# Mutating a minibinder against a DUF2911 domain-containing protein

The target was a DUF2911 domain-containing protein from a Cytophagales bacterium.

Target sequence: MHRTFTATLLLCLITLSAFAQEPLKPKQSPLDMRTYKFEDGTYMKVIYSRPHKRGREVFGELVPYDKIWRTGANQATELTITGPVWFGEQALAAGTYTVFSIPQKDQWTLILNGDLGQWGAFNYAQDQDVLRVTVPVVNTPESWEPFTIDFEQFENHVDMVLIWDRTKVAVSISQQEQ

Starting binder: MSKEDKKELQRQFVDFIIDRVGEDKFDDMSQKEEEELYELYKKSKESDNPGEILEKIEEKLKKIFK

Here is the predicted structure of the unmutated complex.
Amino acid sequence: MHRTFTATLLLCLITLSAFAQEPLKPKQSPLDMRTYKFEDGTYMKVIYSRPHKRGREVFGELVPYDKIWRTGANQATELTITGPVWFGEQALAAGTYTVFSIPQKDQWTLILNGDLGQWGAFNYAQDQDVLRVTVPVVNTPESWEPFTIDFEQFENHVDMVLIWDRTKVAVSISQQEQ
Amino acid sequence: MSKEDKKELQRQFVDFIIDRVGEDKFDDMSQKEEEELYELYKKSKESDNPGEILEKIEEKLKKIFK
């Protein structure tokens, strides 16, 4: 009686554990990281997931206009800066910030927010915003399949550029004077 | 709701959807679809009878991916 009950329970546990896991697949929106280092040693790092267009209409459809966007896929984009900078024309302290955005047809509002570890923008809280900057949209001659964030260096500043489909925006970032 | 409670709810929601449709289909969702599902999921956690709301979520997922 004791052994029969134990054997039955063990068989049930074995059958339950046989459920297959989902197969391992490449990520559709892989993680990416881009960096920049200023002459004074101030270092920037952006970490984001890169959604791909895959035949879809992006801004105005997949990503609606006039609504908070995670600025990527899956986890919200995060920017780390190790020293004080001008972000556009606004002072920004060293730190890590979530990068939200509000796409519009002719401009975007870029938002640096203190609430880290977000999935999407579901729990976006405006009272956690550190700064906002509005930047104009420039249309690209070619469609960019993956959403792309990168740093483009100029003589006295660097642009953080954001490009997807035929939409490009950029914010000027420069070292603060002592 | 505390900041930690909101992050836990978010993680539970993400796990809930991925379990039903997989990462690729979740990745394909429009932002509007994600937000509508999240609001339903949040309501299900506040409800004394969550099954009805969870059934609505299942129906909406079928419509999105049929």

All structures and binding outcomes here were computed, and none was measured in an assay.

## Design 1: K6L

K6L, placed in the starting binder, shifted predicted binding strongly for the better. In helix 1, K6 had hydrogen-bonded to target N123 through its backbone. Leucine kept that bond and also settled against N123, suggesting that a compact, nonpolar side chain fitted better there. K6L was carried forward.

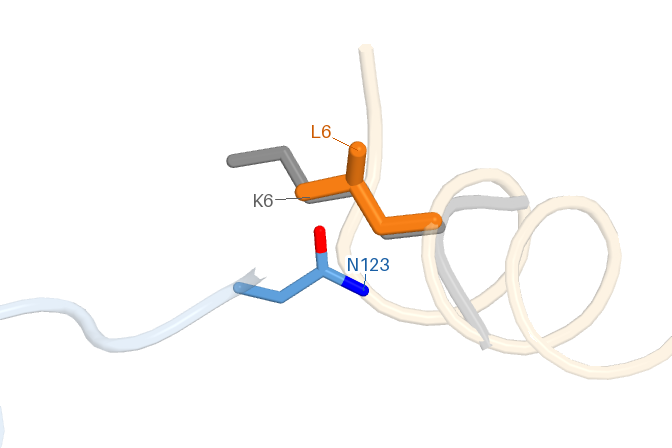
K6L beside target N123, with the old side chain gray, the new one orange and target residues blue. Each close-up shows one of several predicted models, with close polar atoms joined by dashes; some don't hold up in repeat predictions, and the text doesn't count them.

## Design 2: D24Y

For D24Y, the prediction was a large setback. D24, in helix 2, had formed a salt bridge with target K25 and contacted Q28. Tyrosine could not supply that charge, but the modelled pose was too uncertain to interpret. The mutation was dropped.

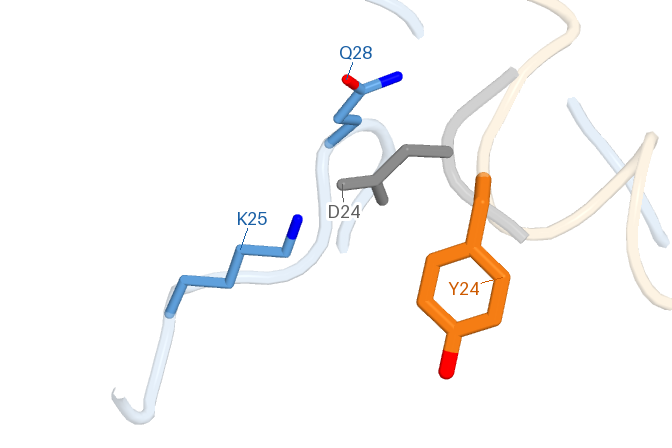
D24Y laid onto the earlier design's pose, near target K25 and Q28.

## Design 3: R11Y

With R11Y, computed binding improved. Arginine at this helix 1 position had made no lasting contact, whereas tyrosine hydrogen-bonded to the backbone of target G117, which may explain the gain. This became the best design so far.

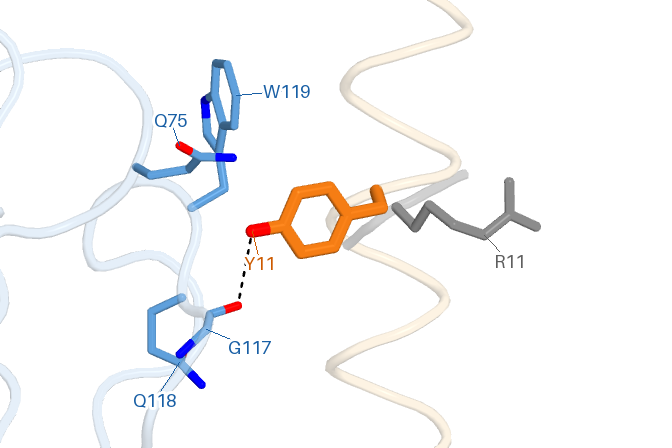
R11Y with target Q75, G117, Q118 and W119.

## Design 4: D24K

Where D24K was made, predicted affinity slipped. Lysine preserved the contacts with target Q28 but lost the salt bridge to K25. Both replacements at binder position 24 had removed its negative charge, pointing to that pairing as important, and D24 stayed.

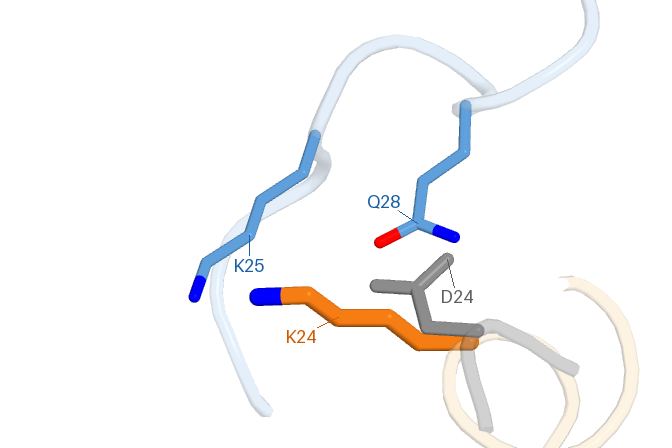
D24K beside target K25 and Q28.

## Design 5: E35K

E35K, introduced into the best design so far, shifted modelled binding sharply for the worse. In helix 3, E35 had paired with target K67 and leaned on F122. Lysine lost the salt bridge and only grazed the ring, so the target's lysine probably needed an acidic partner. E35 was retained.

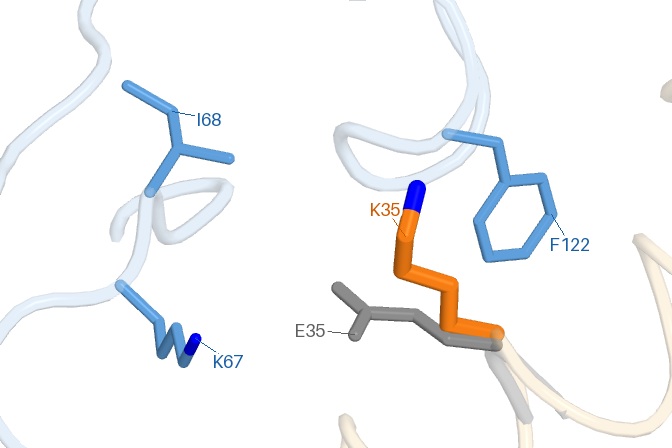
E35K with target K67, I68 and F122.

## Design 6: Q10E

The prediction for Q10E was an improvement. Q10, in helix 1, had touched target G117, Q118, W119 and N123. Glutamate kept the hydrogen bonds to N123 and the W119 backbone and still lay against W119, but let go of G117 and Q118. Binder L6 and Y11 also lost their hydrogen bonds to the target, so the contacts did not explain the gain. Q10E was kept.

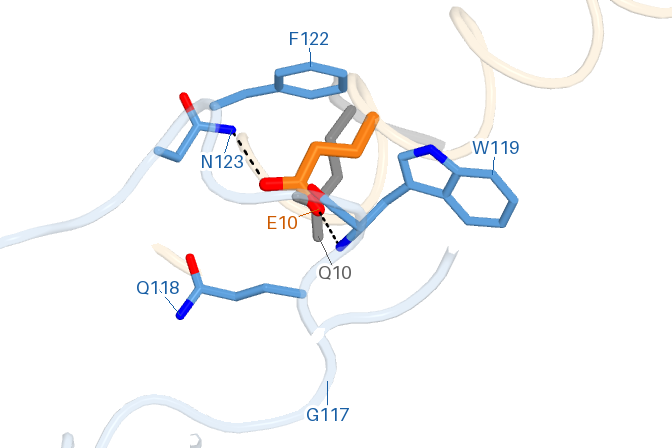
Q10E among target G117, Q118, W119, F122 and N123.

## Design 7: D27S

With D27S, predicted binding worsened greatly. Serine reproduced the hydrogen bond from this helix 2 position to target S29, although binder D28 lost its bond to target Q28, and binder K3 its bond to Q128. The missing negative charge, near target R54, may have mattered, but no lost salt bridge supported that reading. D27S was discarded.

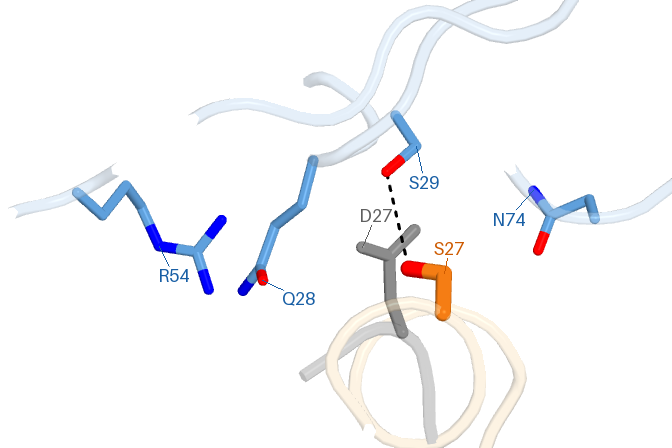
D27S with target Q28, S29, R54 and N74.

## Design 8: E23F

Once E23F was made, computed affinity fell steeply. E23, in helix 2, had formed a salt bridge with target K27, despite lying near the like-charged target E22. Phenylalanine rested against target N74 and W119 instead, which apparently could not make up for the ion pair. E23 stayed.

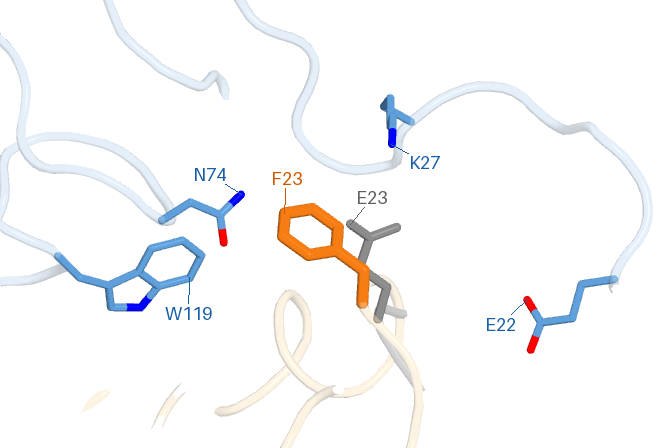
E23F with target E22, K27, N74 and W119.

## Design 9: E23K and E35Q

E23K and E35Q together moved predicted binding strongly in the unfavorable direction. Binder K23 lost the bridge to target K27 and found no stable partner, while Q35 stayed against target F122 but lost the bridge to K67. The cost could not be divided between them, though it agreed with the earlier losses of each acid. Neither was kept.

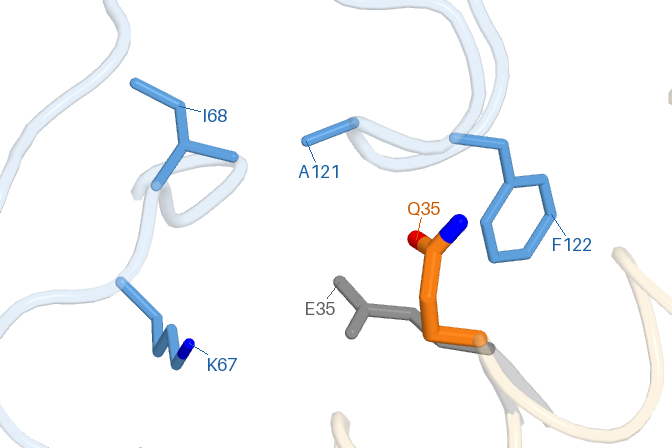
E35Q with target K67, I68, A121 and F122.

## Design 10: K3N

K3N came out as a roughly neutral change in the prediction. Early in helix 1, K3 had lain against target D115 and hydrogen-bonded to Q128. Asparagine hydrogen-bonded to D115 instead, seemingly an even trade. The best design so far kept K3.

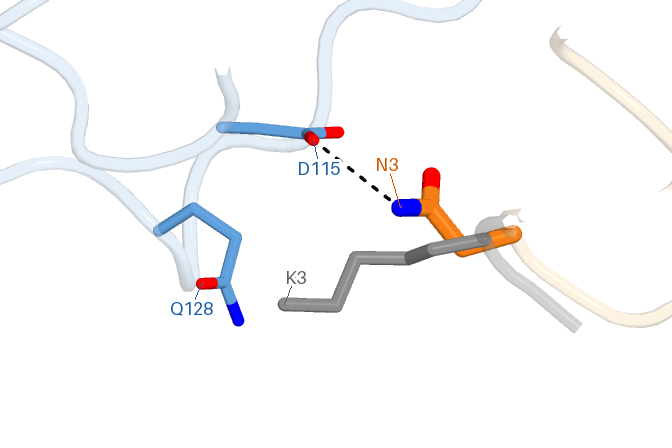
K3N beside target D115 and Q128.

## Design 11: K7R and K32D

With K7R and K32D, modelled binding improved. In helix 1, K7 had hydrogen-bonded to the backbone of target L116, whereas arginine lay along G117 and Q118. In helix 3, K32 had lacked a consistent partner, and aspartate joined binder E35 in pairing with target K67. Either mutation could have supplied the gain, and both were carried forward.

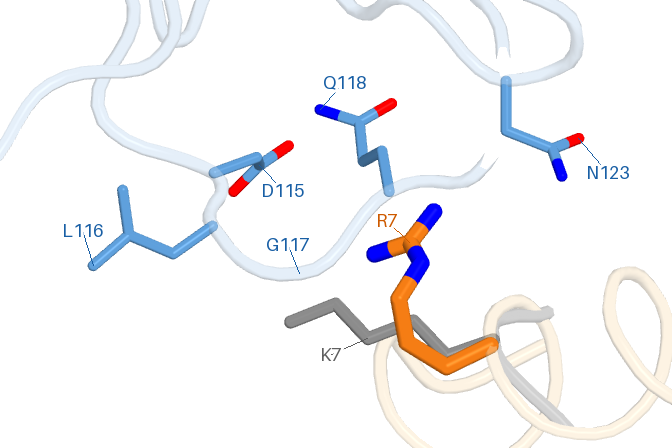
K7R with target D115, L116, G117, Q118 and N123.

## Design 12: R7E and E34R

Where R7E and E34R were combined, predicted affinity dropped sharply. Glutamate at binder position 7 lost target G117 and only brushed Q118. In helix 3, E34 had formed a salt bridge with target R70, hydrogen-bonded to W119 and touched F122. Arginine kept only the F122 contact and put a positive charge beside R70. Repulsion plausibly contributed, but neither mutation was tested alone, and both were dropped.

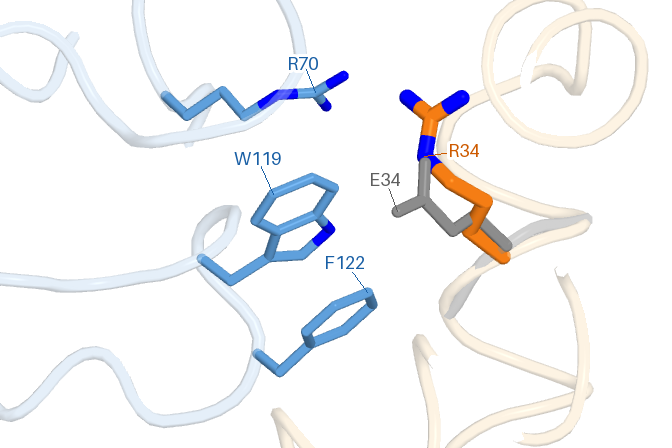
E34R with target R70, W119 and F122.

## Design 13: K42M

K42M, placed in the best design so far, left computed binding about where it was. K42, in helix 3, had only skimmed target N123, and methionine made no persistent contact. The position seemed peripheral, and the mutation was not adopted.

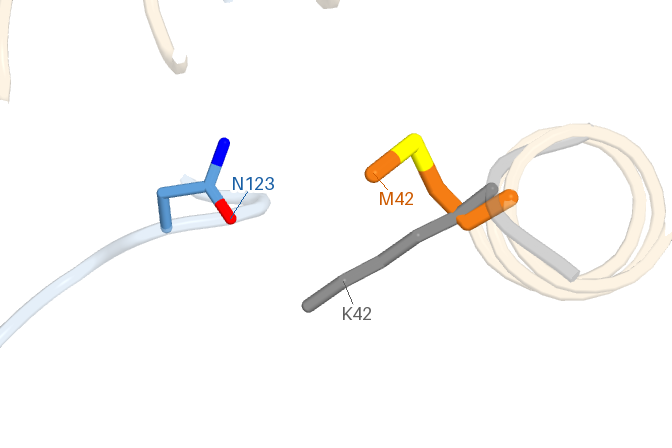
K42M near target N123.

## Design 14: L6M and E34K

The predicted result of L6M with E34K was a setback. Methionine lay against target N123, as leucine had. Lysine at binder position 34 lost the R70 salt bridge and the W119 hydrogen bond, and again brought like charges together. That made E34K the likelier cause, although it was not isolated. Neither mutation was kept.

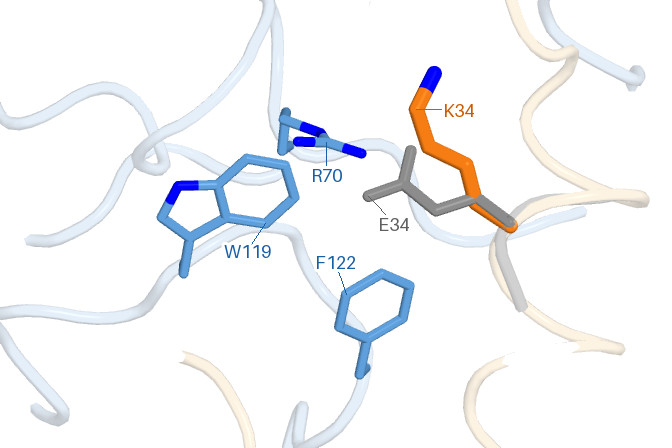
E34K with target R70, W119 and F122.

## Design 15: E10Q and Y11R

With E10Q and Y11R, which restored two starting residues, predicted binding worsened. Glutamine regained target G117 and Q118 but lost the hydrogen bond to N123. Y11 had by then only grazed target G117, and arginine made no lasting contact. These contacts offered no clear explanation, but the result agreed with the separate gains from Q10E and R11Y, which both stayed.

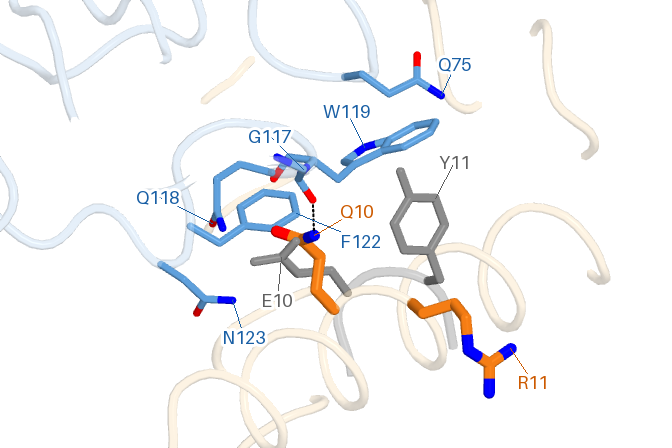
E10Q and Y11R with target Q75, G117, Q118, W119, F122 and N123.

## What the target wanted from a binder

Design 11 was the best overall, carrying K6L, K7R, Q10E, R11Y and K32D. Its interface was confidently modelled, and it was predicted to bind far better than the starting binder.

Final binder: MSKEDLRELEYQFVDFIIDRVGEDKFDDMSQDEEEELYELYKKSKESDNPGEILEKIEEKLKKIFK

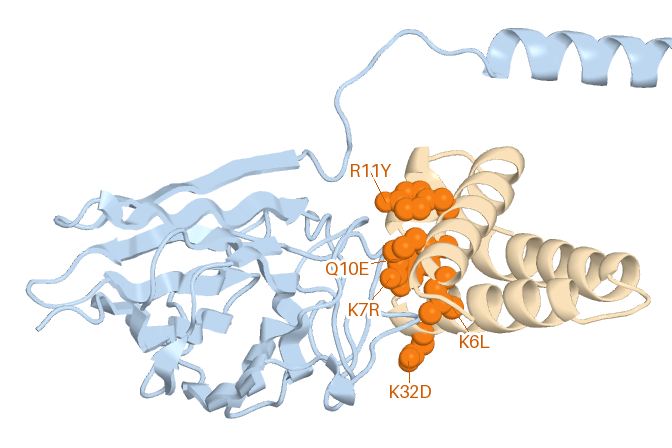
The final complex, with the target pale blue, the binder pale orange and side chains that differ from the start as orange spheres.

The predictions favored acids facing the target's basic loop residues: binder E23 with K27, D24 with K25, E34 with R70, and D32 and E35 with K67. Binder D28 paired with R54 and R56 but was never varied. Aspartate was also strongly preferred to serine at binder position 27.

Along the target loop from G117 to N123, the predictions favored binder L6, E10 and Y11, with R7 supported only jointly with D32. Binder V14 and F26 covered target W119, while F13 and Y38 covered F122, an untested but chemically sensible use of nonpolar and aromatic side chains. Binder positions 3 and 42 each tolerated the one substitution tried.

The main thing to avoid was giving up those acids. Every design that replaced the acid at binder position 23, 24, 27, 34 or 35 was predicted to bind worse, whether the newcomer was basic, aromatic or neutral and polar.